# Shaping a minibinder against a nucleotidyltransferase domain

Our target was a nucleotidyltransferase domain-containing protein from the Terrabacteria group. Its binding site combined a largely hydrophobic helical patch with the strands and loops near the C-terminus.

The target sequence: MHRSDLDTTALNETFKELALAYTEALKADLGEALVAVVLFGSVARGEAGPQSDIDLLVIVSDLPEGRLARHRCLEKADAALEARLRALRQQGILTDFSPLLKTPEEAVHLTPLYFDLLQDGLILYEREGFFSAILERLRASFQRLGARRIRRGKIRYWELKPDYTYGEVFEI

The starting binder, 77 residues long: RIRLRILDEFPELDEDYVLVLFFNFQHAFKHGDEEAMRKVYEFAKKLYEEYPDNPEVSYLYHHIKPLFEEFLKERRQ

Structure prediction before any mutation:
């Protein structure tokens, strides 16, 4: 058994547990303002290495404008997990949380990230099925368009409309 | 809902521009259209250089870059 394979499995489980702990800290601090937390990226796929970040989509009501101002809503959750991240750093594991913050109104705007979320995203928390409903609508659109997963070497992506003809305008 | 189509130019960005660029690259990649891929790639690269902290711009650029590089590698034979 290759040593890196064993390390990767345990590491990714540790990162998922950290994401869950971060989610609980967010719930405790933000209460009903927290709408959803979705894990994505290499941790969600089980492919994270020791220097991978923990990618999260965090949906919060009433966020201010500006990235720095929005990040202040995360300060208590960041503080709550700081000791755990420090302990991992002493072991050579250089991870951090990498939250993408959106309001619910922003989150309904579809972006290419959502294609990865449909495939590999893990909803860690949501109120009233908010993000599940977004993914359900995206899945229905993919079915209507005939979207399919394509592999080219090691690269995988979605082909949105295989029967697209030049000049066509379509909706997703 | 977002309307998608192939564009000859990328004149003005709106809130759906990332998805439009993504589709345009994907279509060019499927058909081996290097000129179209390069136009989208260079545009996405400029956006990333200007807004490196924008997560959607970063996602777009880092998604299409390895596809474009793989295309160029395969073309060399």
């Amino acid at each position: 058994m290759h040593r890196s394979d064993l390390d990767t499995t345990a590491l990714n489980e540790t990162f998922k547990e950290l994401a869950l702990a971060y989610t609980e800290a967010l719930k405790a601090d933000l209460g009903e303002a927290l709408v959803a937390v979705v894990l994505f990226g290499s941790v969600a796929r089980g492919e994270a290495g020791p220097q991978s970040d923990i990618d999260l989509l965090v949906i919060v009501s009433d966020l201010p404008e500006g990235r720095l101002a929005r990040h202040r809503c995360l300060e208590k959750a960041d503080a709550a997990l700081e000791a755990r991240l420090r302990a991992l750093r002493q072991q050579g594991i250089l991870t951090d949380f990498s939250p993408l913050l959106k309001t619910p109104e922003e989150a309904v705007h579809l972006t290419p990230l959502y294609f990865d979320l449909l495939q590999d995203g893990l909803i860690l928390y949501e109120r009233e099925g908010f993000f599940s409903a977004i993914l359900e609508r995206l899945r229905a659109s993919f079915q209507r368009l005939g979207a399919r997963r394509i592999r080219r070497g090691k690269i995988r992506y979605w082909e949105l409309k295989p029967d697209y003809t030049y000049g066509e305008v379509f909706e997703i | 809902r977002i309307r998608l189509r192939i564009l000859d130019e990328f004149p003005e960005l709106d809130e759906d521009y990332v998805l439009v660029l993504f589709f345009n690259f994907q279509h060019a990649f499927k058909h081996g259209d290097e000129e179209a891929m390069r136009k989208v790639y260079e545009f996405a690269k400029k956006l990333y250089e200007e807004y490196p902290d924008n997560p959607e711009v970063s996602y777009l650029y880092h998604h299409i870059k390895p596809l474009f590089e793989e295309f160029l590698k395969e073309r060399r034979q």

Nothing here was measured: the structures were computed, and each effect on binding was judged from the predicted interface. Each trial modified the top design so far, the running best, and was compared with it. Mutations are always in the binder, and the residues they touch belong to the target.

## Trial 1: Ile6Pro and Gln26Thr

We begin with loop residue Ile6, which lay against target Tyr164 and Tyr166, its backbone hydrogen-bonded to Tyr164. Gln26, in the binder's first helix, touched Tyr157 and Glu159 and bonded to the backbone of Trp158 and Leu160.

Predicted binding was essentially unchanged, and the starting design stayed. Proline touched only Gly167 and threonine only Tyr157, which suggests that the lost hydrogen bonds were dispensable here.

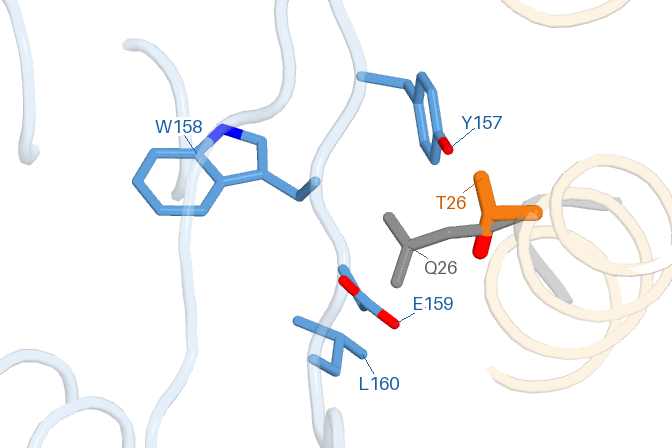
Gln26Thr, with the old side chain gray, the new one orange, and target Tyr157, Trp158, Glu159 and Leu160 blue. Throughout, dashed lines are the polar contacts of just the one model drawn; only those that persist from model to model count as bonds in the text.

## Trial 2: Leu19Lys, Phe29Lys and Glu70Ile

In the first helix, Leu19 sat on target Leu110, Pro112 and Phe115, and Phe29 on Arg152 and Tyr157. Glu70, in the third helix, grazed Ile155.

This variant ranked far worse and was dropped. It could not be placed reliably on the target, so we have no new contacts to read. One plausible cause is the cost of burying a charged lysine in the greasy patch under position 19.

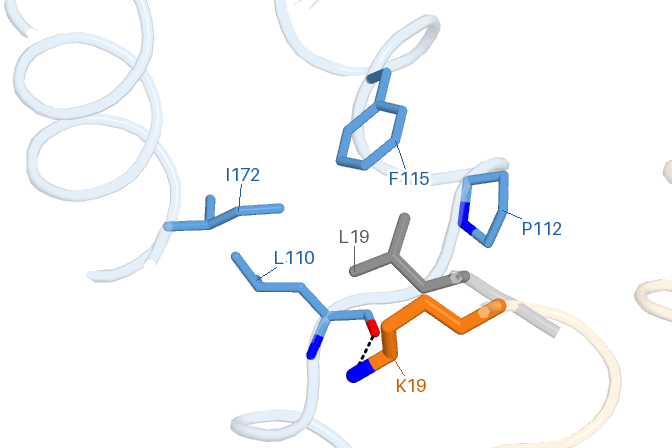
Leu19Lys with target Leu110, Pro112, Phe115 and Ile172.

## Trial 3: Phe22Ile, Gln26Phe and Phe29Tyr

These mutations all fell in the first helix. Phe22 rested on target Pro112 and Phe115, Gln26 on the stretch from Tyr157 to Leu160, and Phe29 on Arg152 and Tyr157.

The set was predicted to be harmless, but was not kept. Isoleucine retained only Pro112, phenylalanine met Tyr157 and Trp158, and tyrosine retained only Tyr157. The new ring at 26 may have offset the contacts lost nearby.

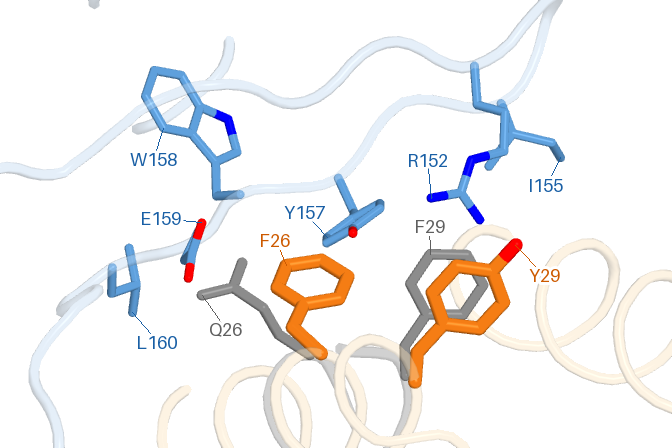
Gln26Phe and Phe29Tyr near target Arg152, Tyr157 and Trp158.

## Trial 4: Lys30Phe and Pro55Trp

Lys30, in the first helix, formed a salt bridge with target Glu159 and a hydrogen bond to the Pro162 backbone, though it lay near the like-charged Arg148. Pro55, in the third helix, touched Leu100.

The design ranked about level and was set aside. Phenylalanine leaned on Tyr157 and Glu159, and tryptophan spread across Phe40, Leu100 and Leu113. Perhaps added hydrophobic contact balanced the missing polar bonds.

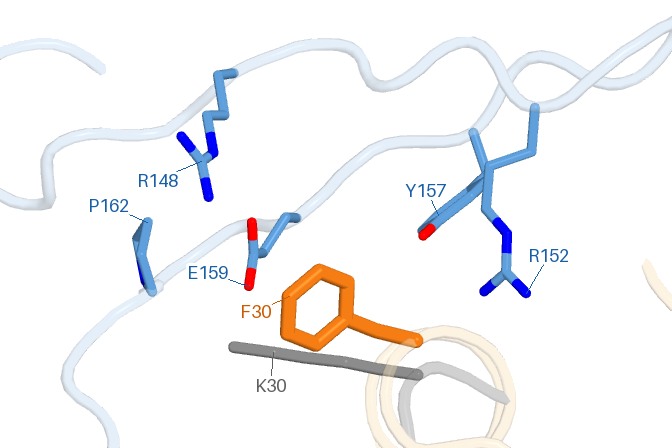
Lys30Phe among target Arg148, Arg152, Tyr157, Glu159 and Pro162.

## Trial 5: Arg1Met and Phe29Tyr

At the binder's N-terminus, Arg1 lay against target Glu171, while Phe29 touched Arg152 and Tyr157.

No real change in affinity was expected, so the running best stood. Both replacements kept those partners. Tyrosine added a hydrogen bond to Arg152, but binder Gln26 lost its bond to Trp158, possibly an even trade.

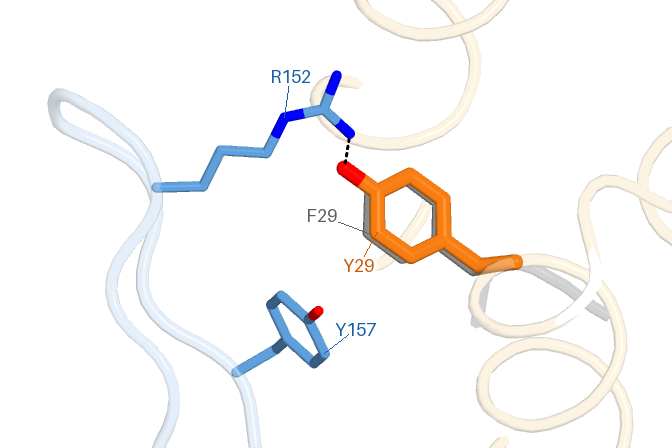
Phe29Tyr beside target Arg152 and Tyr157.

## Trial 6: Ile2Tyr, His27Leu and Phe29Arg

Ile2, in the binder's strand, touched target Leu110 and paired with the backbone of Ile172. In the first helix, His27 met Tyr164, and Phe29 met Arg152 and Tyr157.

Predicted binding was reduced, and the mutations were discarded. Tyrosine added side-chain contact with Ile172, and leucine kept Tyr164. Arginine hydrogen-bonded to Tyr157 but brought its positive charge close to Arg152, while binder Leu19 slipped off Leu110. Charge repulsion is a reasonable suspect, although it was not isolated.

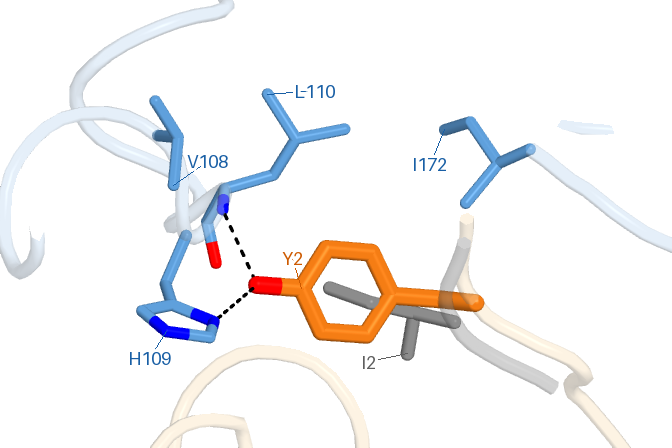
Ile2Tyr with target Val108, His109, Leu110 and Ile172.

## Trial 7: Arg1Leu and Glu15Pro

Next came a pair of loop positions: Arg1, against target Glu171, and Glu15, against His109.

The pair ranked better and became the running best. Leucine still touched Glu171, while proline had no lasting target contact, so the contacts don't explain the gain. Proline might have stiffened the loop leading into the first helix.

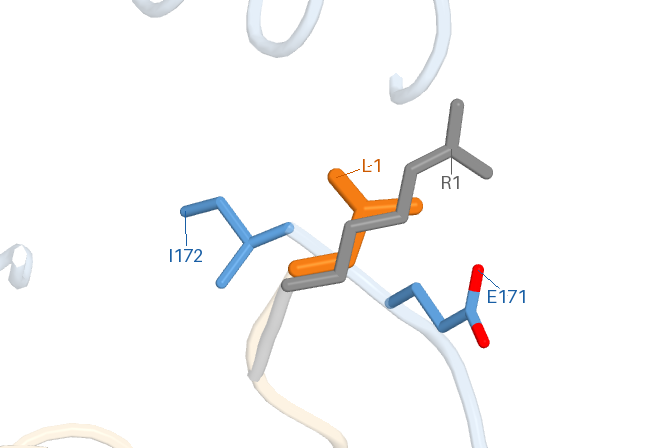
Arg1Leu beside target Glu171 and Ile172.

## Trial 8: Phe22Tyr and Glu70Gln

Recall that Phe22 rested on target Pro112 and Phe115, and that Glu70 only brushed Ile155.

These mutations were expected to enhance affinity, and both were carried forward. Tyrosine kept the ring's old partners, reached Leu160 and hydrogen-bonded to the Trp158 backbone. Glutamine settled against Ile155. A hydroxyl that finds a backbone partner while the ring stays in place is an attractive explanation, but either mutation could have contributed.

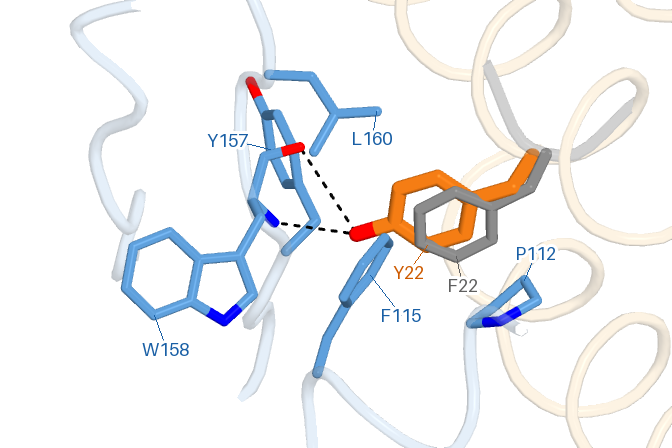
Phe22Tyr among target Pro112, Phe115, Tyr157, Trp158 and Leu160.

## Trial 9: Ile2Val, Val18Met and Tyr59His

Ile2 touched target Leu110 and paired with Ile172. Val18, in the first helix, lay on Thr111 and Pro112, and Tyr59, in the third, on Pro112, Leu113 and Asp116.

Predicted binding improved, giving a new running best. Valine kept the backbone pairing but left Leu110, and methionine held Thr111 and Pro112. Histidine touched Leu113 and hydrogen-bonded to Asp116. Nearby, binder Leu19, Glu56 and Leu60 gained contacts with Thr111, Leu100 and Pro112, respectively. Together, the mutations may have let the helices seat more closely.

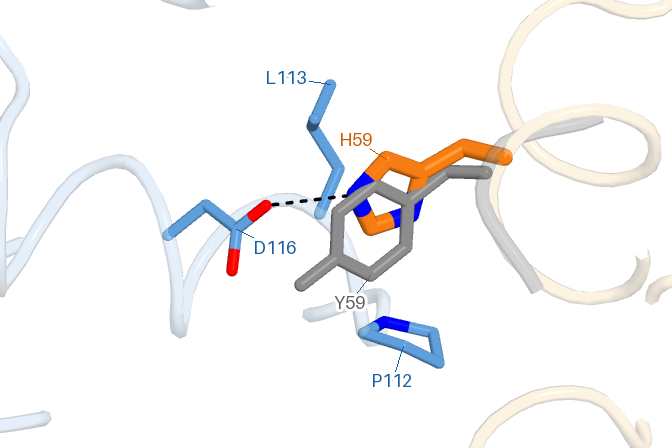
Tyr59His with target Pro112, Leu113 and Asp116.

## Trial 10: Phe23Met and His63Trp

Phe23, in the first helix, nestled among target Leu160, Tyr164 and Phe170. His63, in the third, touched Tyr157.

The combination was predicted to be harmful and was not adopted. Both new side chains kept the same partners, while contact with target Ile155 passed from binder Gln70 to Pro66. Flexible methionine may have filled the aromatic pocket less well, or bulky tryptophan may have nudged the third helix.

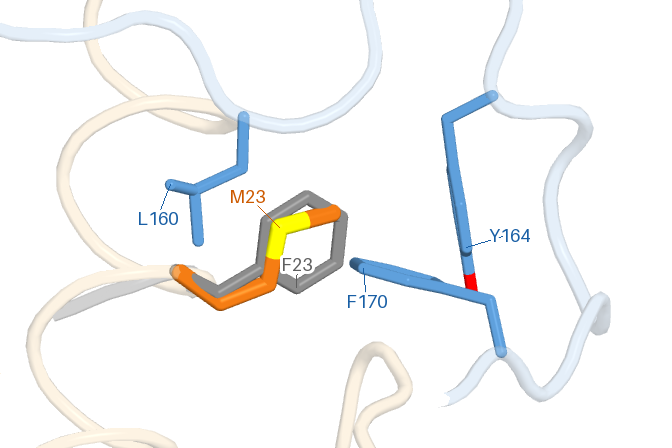
Phe23Met among target Leu160, Tyr164 and Phe170.

## Trial 11: Arg3Lys, Leu4Ile and Ile6Pro

Now back to the strand, where Arg3 touched target Val169 and formed a salt bridge with Glu171. Leu4 paired with the Phe170 backbone and lay against Phe170 and Ile172. Just beyond, Ile6 held Tyr164 and Tyr166.

The variant ranked worse, leaving the running best in place. Lysine only skimmed Val169, isoleucine only skimmed Glu168, and proline had no stable partner. The salt bridge and the pairing with Phe170 were gone. Since Ile6Pro was tolerated in trial 1, this loosening probably involved the other mutations or their combination.

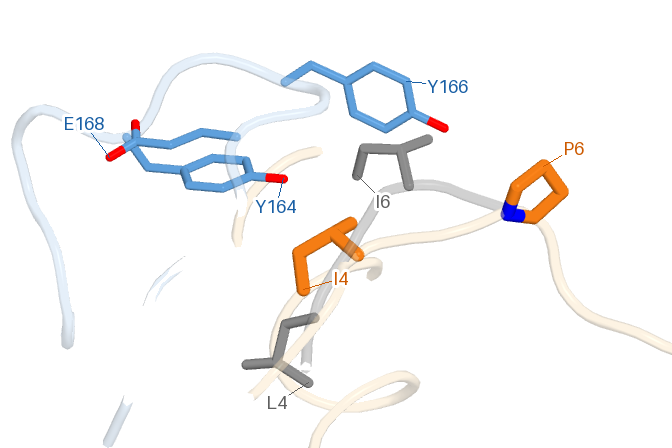
Leu4Ile and Ile6Pro near target Tyr164, Tyr166 and Glu168, with the old binder laid onto the new pose.

## Trial 12: Leu4Ile and Pro55Arg

Leu4, again, lay against target Phe170 and Ile172, and Pro55 against Leu100.

Predicted binding stayed about the same, and neither mutation was retained. This time isoleucine preserved leucine's contacts, backbone pairing included. Arginine kept Leu100, formed a salt bridge with the target's Asp55 and hydrogen-bonded to Ser98 and Pro99, while binder Ile6 lost its bond to Tyr164. The new polar bonds may have done little more than replace bonds to water.

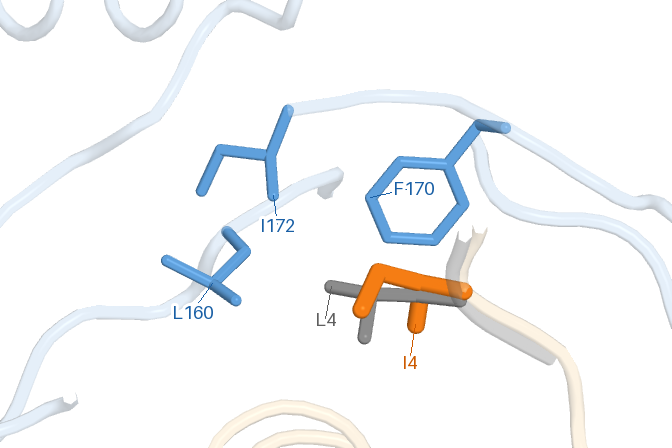
Leu4Ile with target Leu160, Phe170 and Ile172.

## Trial 13: Leu4Ile, Arg5Lys and Asn24Asp

Leu4 paired with target Phe170, and its loop neighbour Arg5 touched Val169. Asn24, in the first helix, had no consistent partner on the target.

A large loss of affinity was predicted, and the variant was dropped. The binder shifted: aspartate hydrogen-bonded to Tyr164 and touched Tyr166, positions 4 and 5 came away, and binder Val2 lost its pairing with Ile172. Peeling of the strand likely explains the loss, though we cannot assign it to one mutation.

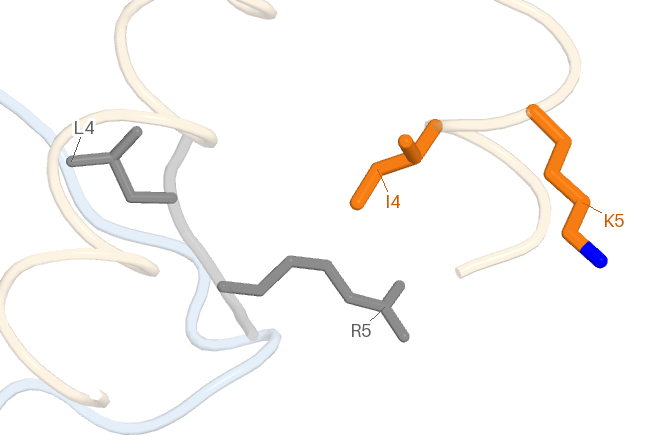
Leu4Ile and Arg5Lys, with the old binder laid onto the new pose and no target residue close enough to draw.

## Trial 14: Leu1Gly and Leu4Ile

Leu1 rested on target Glu171, and Leu4 on Phe170 and Ile172.

This design ranked alongside the running best without replacing it. Glycine made only glancing contact with Glu171 and Ile172, while isoleucine maintained both pairing and side-chain contacts. Apparently the first side chain mattered little while the strand stayed attached.

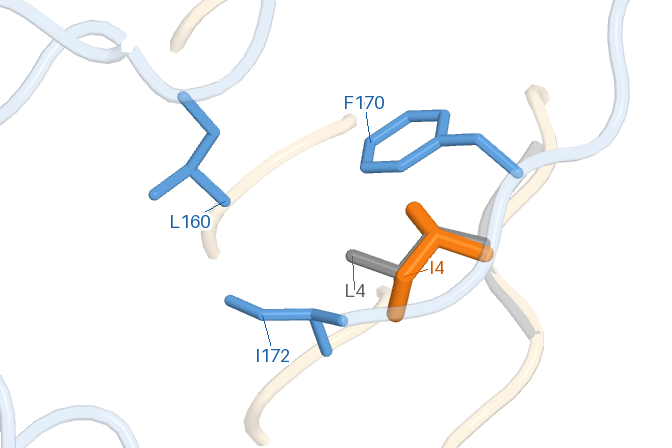
Leu4Ile beside target Leu160, Phe170 and Ile172.

## Trial 15: Leu19Phe and Asp53Glu

Leu19 now touched target Leu110, Thr111, Pro112 and Phe115. Loop residue Asp53 hydrogen-bonded through its backbone to the target's Arg67.

Predicted binding was sharply reduced, and the running best stood. Yet phenylalanine kept all of leucine's partners, and glutamate made a salt bridge with Arg67, so the contacts explain little. Binder Leu60 did lose Pro112, hinting that the larger ring may have crowded this patch.

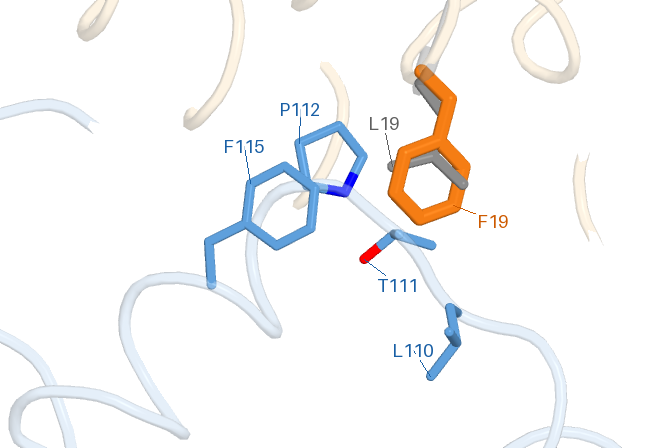
Leu19Phe against target Leu110, Thr111, Pro112 and Phe115.

## Trial 16: Tyr22Val and Glu74Trp

Tyr22 spanned target Pro112, Phe115 and Leu160 and bonded to the Trp158 backbone. Glu74, in the third helix, formed a salt bridge with Arg152.

The pair was predicted to be very harmful and was discarded. Valine reached only Pro112, and tryptophan lay against Arg152 and Ile155 with no charge to offer. An underfilled pocket and the lost polar bonds could both have contributed.

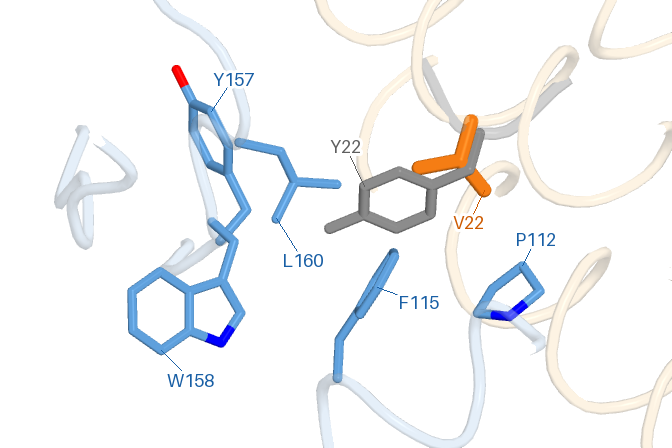
Tyr22Val among target Pro112, Phe115, Tyr157, Trp158 and Leu160.

## The final design

The overall best came from trial 9 and carried Arg1Leu, Ile2Val, Glu15Pro, Val18Met, Phe22Tyr, Tyr59His and Glu70Gln. It ranked far better than the start, and its interface was predicted with confidence.

Its sequence: LVRLRILDEFPELDPDYMLVLYFNFQHAFKHGDEEAMRKVYEFAKKLYEEYPDNPEVSHLYHHIKPLFEQFLKERRQ

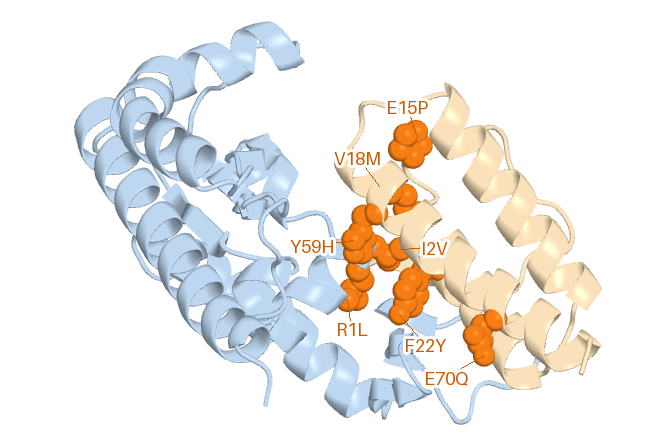
The final complex, with the target pale blue, the binder pale orange and the side chains that differ from the start as orange spheres.

## What this target wants from a binder

So what should we take away? Because mutations came in groups, preferences at single positions remain inferences. The predictions favored an N-terminal strand whose positions 2 and 4 paired with target Ile172 and Phe170, with binder Arg3 bridging to Glu171. Leucine suited position 4, while isoleucine held in some combinations and came loose in others.

In the binder's first helix, they favored a hydrophobic face: leucine at 19 against target Pro112 and Phe115, tyrosine at 22 reaching the Trp158 backbone, phenylalanine at 23 beside Tyr164 and Phe170, and an aromatic ring at 29 against Tyr157. In the third helix, the favored design offered histidine at 59 to target Asp116, glutamine at 70 to Ile155 and glutamate at 74 to Arg152. Binder positions 1, 26 and 55 accepted varied chemistry, and extra contacts alone did not ensure a better rank.

Finally, the predictions argued against combinations that put positive charge at binder position 19 or 29, enlarged 19, removed the ring at 23 while enlarging 63, gave up both Tyr22 and Glu74, or pulled the strand off the target.